# A helical minibinder against dihydrofolate reductase

A proline sits between a phenylalanine and a glycine in a loop of Lactobacillus dihydrofolate reductase, the target of this study. Its ring offers a rigid nonpolar surface, and the nearby backbone offers carbonyl oxygens for hydrogen bonding. Every structure and outcome here is computed, and none is measured.

Target sequence: MIRFIWAEDEDGCIGYRGALPWHLPADLKHFKELTSNHIIVMGRKTFDSFPGLLPKRKHIILSTNPILQRRYQDNSRVKVFSQIKQLKNWIEDHTEETIDIIGGAEVFKEFKDDVDVLEKTKIHHIFKCDTWMPELKYEDFKLVNSESHRPDENNKFDYDFLEYKRI

Starting binder: MTLKEKIEQLKTMISLYIDDEDLKEQAKTIFDSQAKKVKKRINEDDEKNEKLQKKFIKELRKVFEELIEEVEKKEKKKQ

The two are predicted to dock like this:
């Protein structure tokens, strides 16, 4: 099963200068809860945004950087692919697993036609942005769950947790 | 992104690594203190320099990694 796990603003923004443009601790908690004990798939920039390997997750990284390949070649929690075709073939051999694609934009674009479940956080604000979520065919999906949240002491924006399933 | 904003981002990410609520809050407090010491060594002009900013971000990530390793050991011992 392939899932997309991401947060976006009102304009579909997913990043600015290699980082999230917002501070939303509730979304990080949601991300942790969704992805724990799963395979997580990401590009190099998304991987670099974390200060280290996330516990309880196998990291699959799409990158041509040979330094990254060498650094993790002996780490069982990390696998690096230099070509999208290799990554797609590997995913096809692991269809019984839950595979969480967590970004960035290029990785989402490569799997937009293969994804089964969308776990979207929609943040009701417009941020400074240089990276956007690729266009998805939402007519191919059914909204199956929606959780609306108001701002609180630690979370300064309105946001929704939205789950879509491919029809 | 400013170094202050990066410090707050890293501090929030502690929750991705530590489950115990008391240890998580202690780690956030310790990280904030250690990160401020790193920031004190930096003036505003140096902070705007992209090369120096990358160097200090790398130092902040090292501070984070060492702190998380120590706290994870304490978390495992509590279980």
């Amino acid at each position: 099963m392939i899932r997309f796990i991401w947060a976006e603003d009102e304009d579909g923004c997913i990043g600015y200068r290699g980082a999230l443009p917002w501070h939303l601790p509730a979304d990080l908690k949601h991300f942790k809860e969704l992805t724990s004990n799963h395979i997580i798939v990401m590009g190099r920039k998304t991987f670099d945004s974390f200060p280290g390997l996330l516990p309880k997750r196998k990291h699959i990284i799409l990158s041509t950087n040979p330094i990254l390949q060498r650094r993790y070649q002996d780490n069982s929690r990390v696998k690096v692919f230099s070509q999208i075709k290799q990554l797609k073939n590997w995913i096809e051999d692991h269809t019984e697993e839950t595979i969480d694609i967590i970004g960035g934009a290029e990785v989402f674009k490569e799997f937009k036609d293969d994804v089964d479940v969308l776990e979207k956080t929609k943040i009701h604000h417009i941020f400074k942005c240089d990276t956007w979520m690729p266009e998805l065919k939402y007519e191919d999906f059914k909204l199956v769950n929606s959780e609306s949240h108001r701002p609180d002491e630690n979370n300064k924006f309105d946001y929704d947790f939205l789950e879509y399933k491919r029809i | 992104m400013t170094l202050k904003e990066k410090i707050e981002q890293l501090k929030t990410m502690i929750s991705l690594y530590i489950d115990d609520e008391d240890l998580k809050e202690q780690a956030k407090t310790i990280f904030d203190s250690q990160a401020k010491k790193v920031k004190k060594r930096i003036n505003e002009d140096d902070e705007k320099n992209e090369k120096l900013q990358k160097k200090f971000i790398k130092e902040l990530r090292k501070v984070f990694e060492e702190l998380i390793e120590e706290v994870e050991k304490k978390e495992k011992k509590k279980q």

In the starting model, binder residues L10, M13 and Y17 of helix 1 and F64 of helix 4 surround this proline, target P51. Each candidate adds substitutions to the current lead, the best design so far, and is compared with it. Substitutions carry forward only when a candidate takes the lead. Residues belong to the binder unless marked as the target's.

## The proline loop and the rim of the site

Candidate 1 combines L10->F with R61->E and ranks far worse. No reliable binding mode emerges. In the lead, L10 rests against target P51, while R61 in helix 4 donates hydrogen bonds to the backbone of target D48 and F50. Glutamate cannot donate these bonds, and phenylalanine may crowd the proline, so either could be responsible.

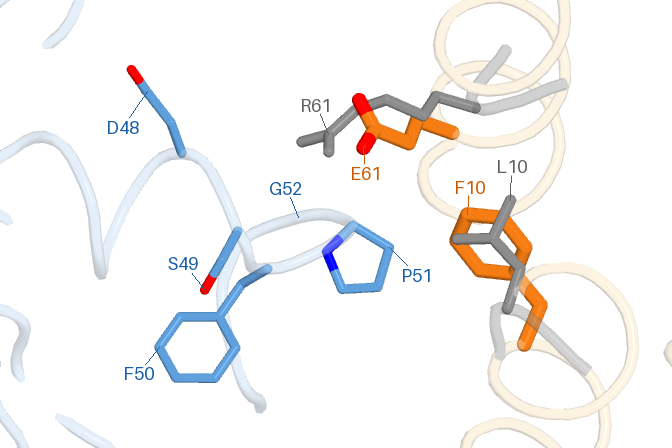
R61->E and L10->F near target D48, F50 and P51, with old side chains gray, new ones orange and target residues blue. In every panel, a dashed line is a polar contact in that particular model; the discussion ignores those that don't recur across predictions.

Candidate 2, M1->W with D19->Y, leaves predicted affinity about the same. In the loop after helix 1, D19 forms salt bridges with target K32 and K56. Tyrosine instead lies against target K32, P55 and K56 and hydrogen-bonds to target S36 and R57, apparently an even exchange. The terminal tryptophan, like methionine, only grazes the enzyme.

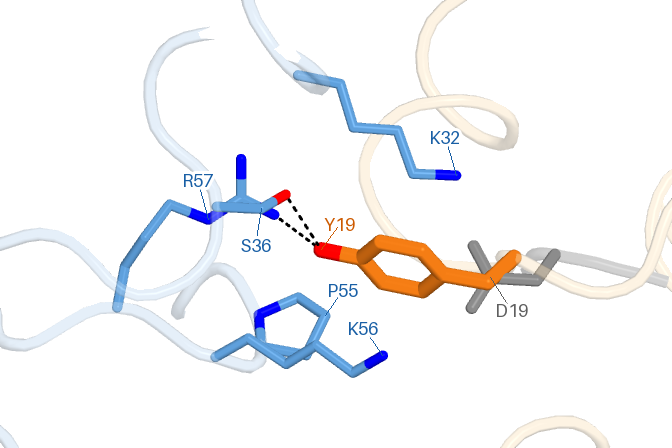
D19->Y among target K32, S36, P55, K56 and R57.

In candidate 3, M1->L and F64->V are predicted to be harmless, though they bring no gain. The terminal leucine settles against target P21 and W22. Valine still reaches target P51, while L10 loses that contact. An aromatic ring therefore seems dispensable at position 64.

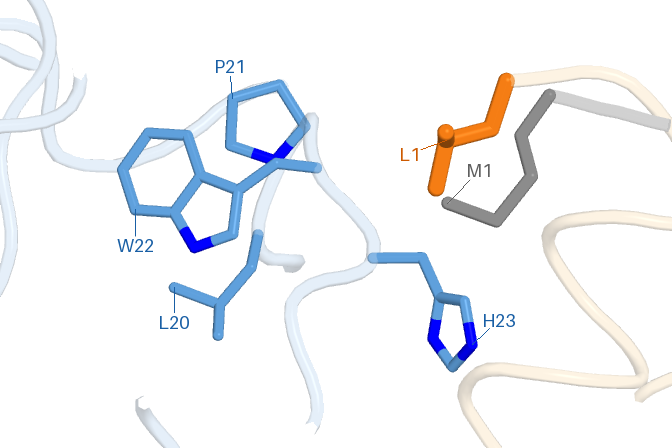
M1->L near target P21 and W22, with the old binder superimposed on the new pose.

## Helix 1 and the hydrophobic patch

Candidate 4 carries L16->F and D19->N, a large predicted loss. L16 in helix 1 nestles among target L28, F31, F50 and L54. Phenylalanine keeps most of these neighbours but exchanges target F50 for target K32 and R57, suggesting a different fit. Neutral asparagine also gives up the salt bridges of D19, and the two effects cannot be separated.

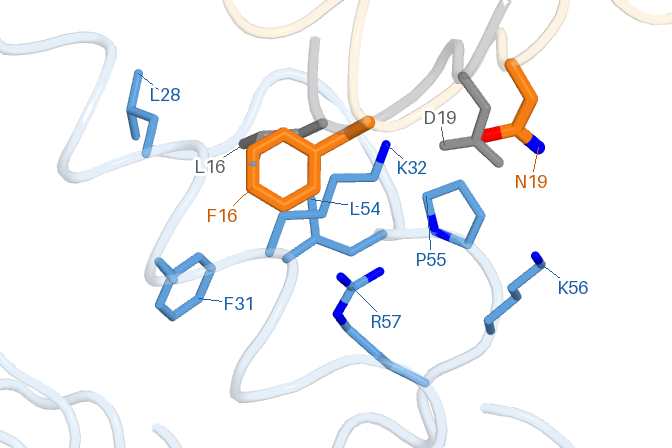
L16->F and D19->N beside target L28, F31, K32, L54, K56 and R57.

With Y17->L and E65->M, candidate 5 is a far poorer predicted binder. Its placement on the enzyme is uncertain. In the lead, Y17 lies along target P51, G52, L54 and P55 and hydrogen-bonds to the backbone of target G52, whereas E65 in helix 4 only brushes the proline. Losing tyrosine's ring and hydroxyl is the likelier cause.

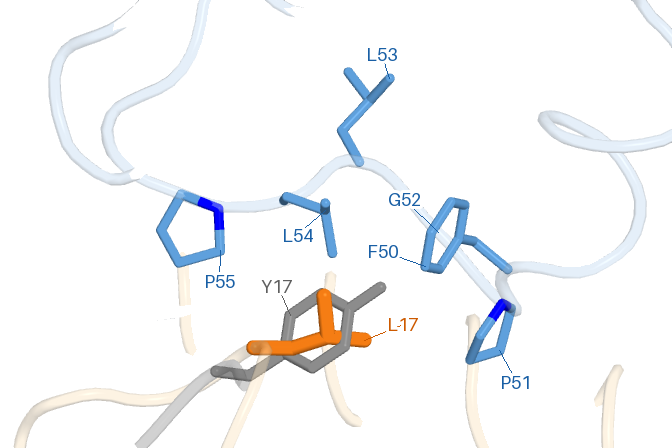
Y17->L along the target loop from F50 to P55.

Candidate 6 introduces M13->H and E65->N and ranks about level with the current lead. Histidine takes over methionine's contact with target P51, so position 13 seems to accept a more polar side chain. Asparagine adds a hydrogen bond to that proline's backbone, without evident net benefit.

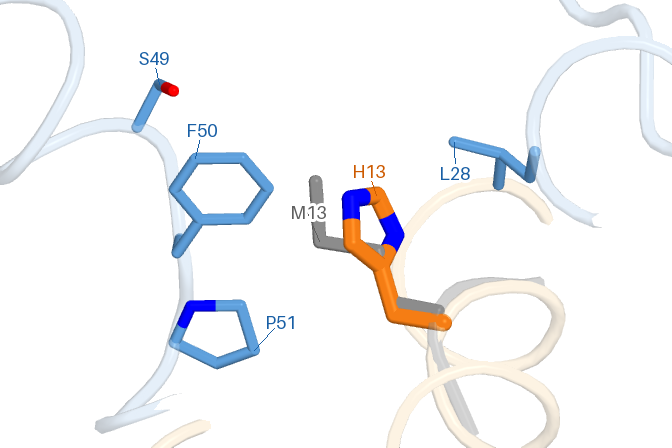
M13->H near target L28, S49, F50 and P51.

Candidate 7, M13->I with L16->I, is expected to reduce affinity sharply. No dependable complex is modelled. The original residues meet target P51 and the hydrophobic patch, respectively. Isoleucine is also nonpolar, but it branches next to the backbone and suits a helix less well. Shape may therefore matter at one or both positions.

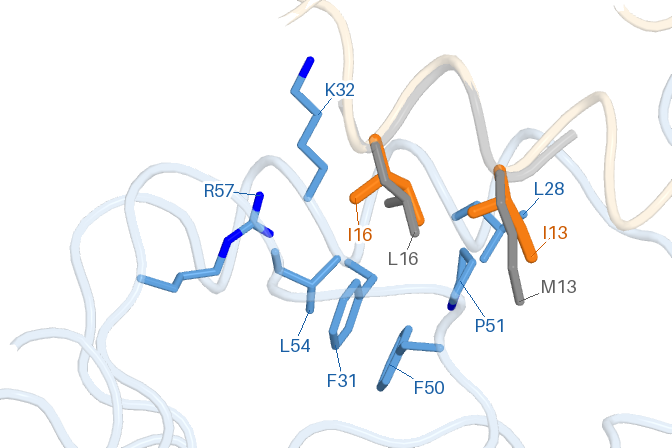
L16->I and M13->I facing target L28, F31, F50, P51 and L54.

T12->N and L16->D, in candidate 8, are predicted to be very harmful. The binder again finds no convincing position. In the lead, T12 hydrogen-bonds to target H23 and touches target L28. Aspartate at position 16 would push a charge into the hydrophobic patch, a plausible cause, although the asparagine may contribute.

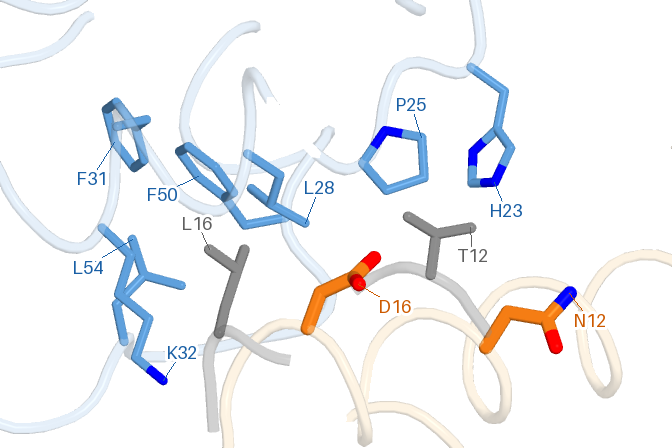
L16->D and T12->N near target H23, L28, F31, F50 and L54.

## Helix 4 and the flanks of the proline loop

Candidate 9 pairs I18->Y with F64->V, and its rank is essentially unchanged. Loop residue I18 hardly reaches target K32, whereas tyrosine lies against target L53, L54 and P55 and hydrogen-bonds to the backbone of target G52 and L53. However, the binder shifts: V64 only skims the proline, and L16 leaves target F31 and F50. The gains and losses appear to cancel.

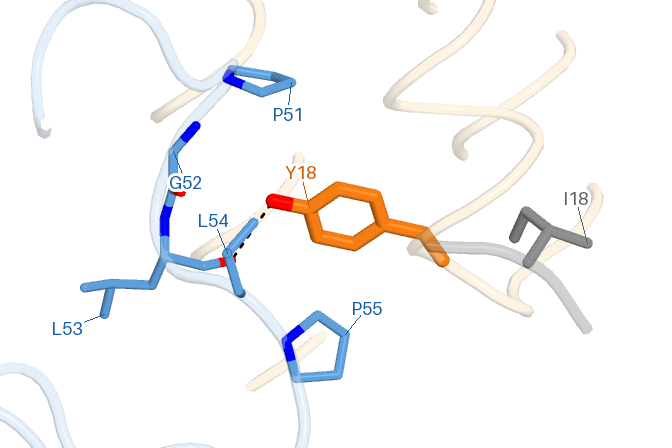
I18->Y beside the target loop from P51 to P55.

Candidate 10, T2->N with E65->R, ranks better and becomes the current lead. Position 2 makes no lasting contact before or after, but arginine lies against target P51, which glutamate scarcely reaches. Its long side chain may help enclose the ring, though neither substitution is tested alone. Hydrogen bonds also appear from Q9 to the backbone of target L20 and W22, and from the L16 backbone to target R57. Each also occurs in a candidate of unchanged rank, so they are a doubtful explanation.

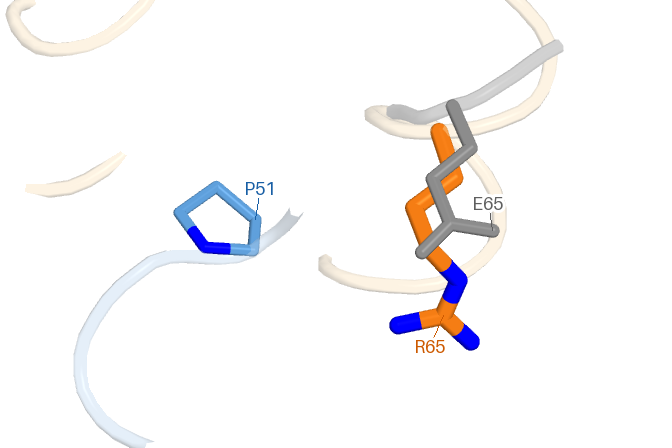
E65->R next to target P51.

In candidate 11, Y17->L and R61->T bring a large predicted loss. No trustworthy pose remains. In the lead, Y17 spans target P51 through P55, and R61 hydrogen-bonds to the backbone of target D48, S49 and F50. The shorter replacements probably cannot reproduce these interactions. Both candidates containing L17 fare badly, although each has a second substitution.

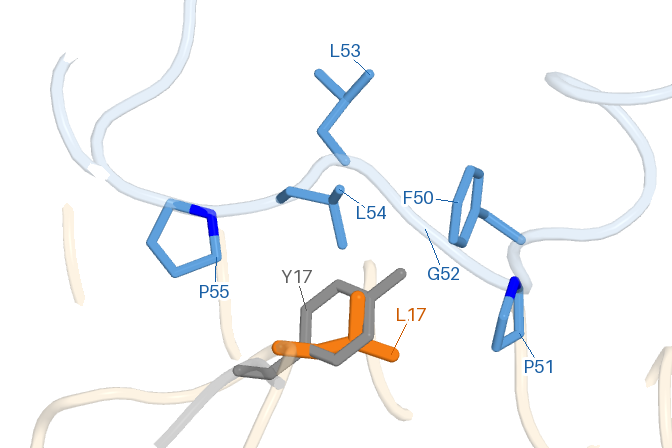
Y17->L opposite target P51, G52, L53, L54 and P55.

## The histidine edge and the loop across the site

Candidate 12 adds Q9->H and E72->L, which together are expected to enhance affinity, and it becomes the current lead. In helix 1, position 9 trades its hydrogen bonds to the backbone of target L20 and W22 for one to target H23, and it now rests against target H23 and L28. A ring that both packs and hydrogen-bonds plausibly suits this partly polar edge. E8 also gains contact with target H23, and M13 with target F50. In helix 4, L72 grazes target P55 where glutamate has no stable partner, so it may share the credit.

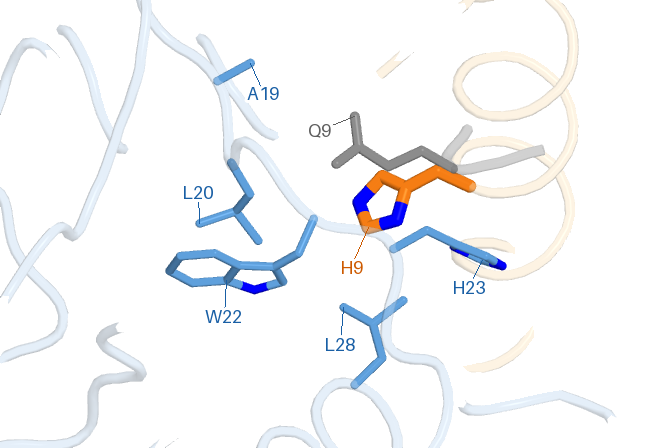
Q9->H among target L20, W22, H23 and L28.

With T12->D and R61->M, candidate 13 is a poorer predicted binder. Methionine stays against target P51 but cannot supply arginine's hydrogen bonds to the target backbone. Aspartate hydrogen-bonds to target H23 but gives up threonine's packing with target H23, P25 and L28, and H9 loses its own bond to that histidine. Both regions may contribute to the loss.

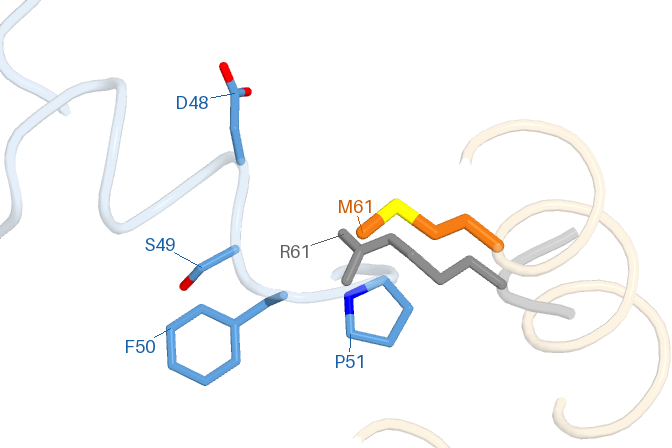
R61->M beside target D48, S49, F50 and P51.

Candidate 14, E8->D with F64->A, ranks worse. Aspartate preserves the contact with target H23, whereas alanine hardly reaches target P51. L10 also loses the proline, and L16 loses target F50 and its backbone bond to target R57. Since valine is tolerated at position 64 in earlier candidates, alanine may fall below the bulk needed to support this cluster.

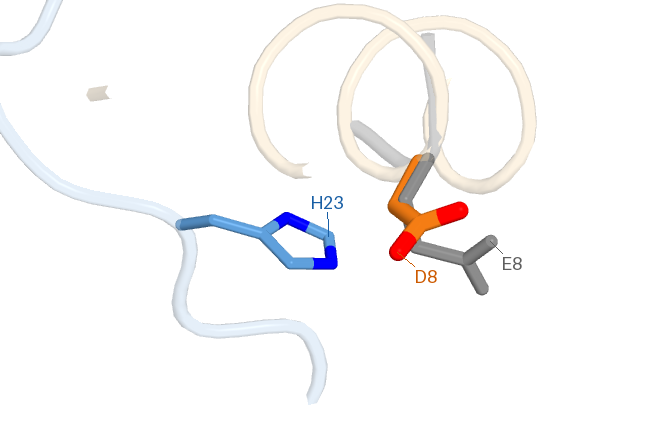
E8->D next to target H23.

Y17->W and L72->V, in candidate 15, are predicted to be strongly harmful. Tryptophan contacts target F50 and L54 but lacks tyrosine's broad coverage of the loop and its hydrogen bond to target G52. T12 also loses target H23, and M13 loses target F50. Position 72 remains marginal, now near target R77, so a poor fit of the larger ring is the more probable cause.

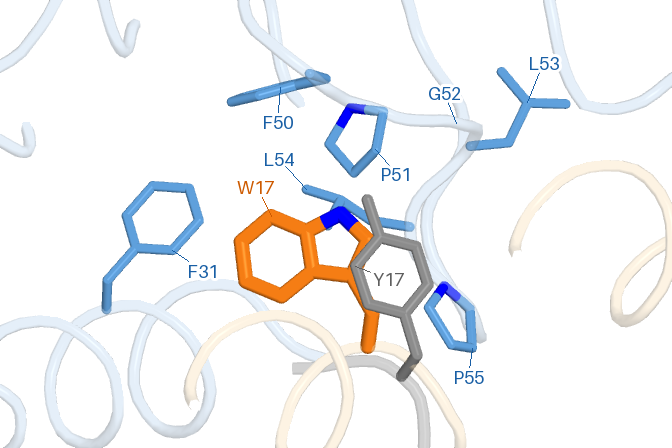
Y17->W near target F31 and the target loop from F50 to P55.

## The whole interface

The best design overall is candidate 12, which carries T2->N, Q9->H, E65->R and E72->L. It ranks far better than the starting binder, and its interface is predicted with confidence.

Final binder: MNLKEKIEHLKTMISLYIDDEDLKEQAKTIFDSQAKKVKKRINEDDEKNEKLQKKFIKELRKVFRELIEEVLKKEKKKQ

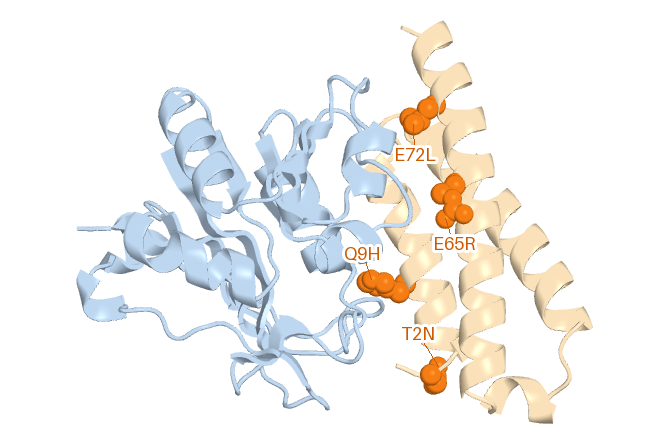
The final complex, with the target pale blue, the binder pale orange and side chains that differ from the start shown as orange spheres.

Because the substitutions come in pairs, preferences at single positions are inferences. The predictions favor leucine at position 16 for the patch around target L28, F50 and L54, tyrosine at 17 to cover the proline loop and bond to its backbone, and arginine at 61 to donate hydrogen bonds to the backbone of target D48 through F50. Around target P51, they favor an enclosure of L10, methionine or histidine at 13, phenylalanine or valine at 64, and arginine at 65. At target H23, they favor H9 and T12, which combine polarity with packing surface. Positions 1, 18 and 19 accept some larger or nonpolar replacements without predicted gain.

The changes to avoid are those that accompany predicted losses: charge, an aromatic ring or branching near the backbone at position 16, leucine or tryptophan at 17, loss of arginine at 61, aspartate at 12, and a side chain as small as alanine at 64.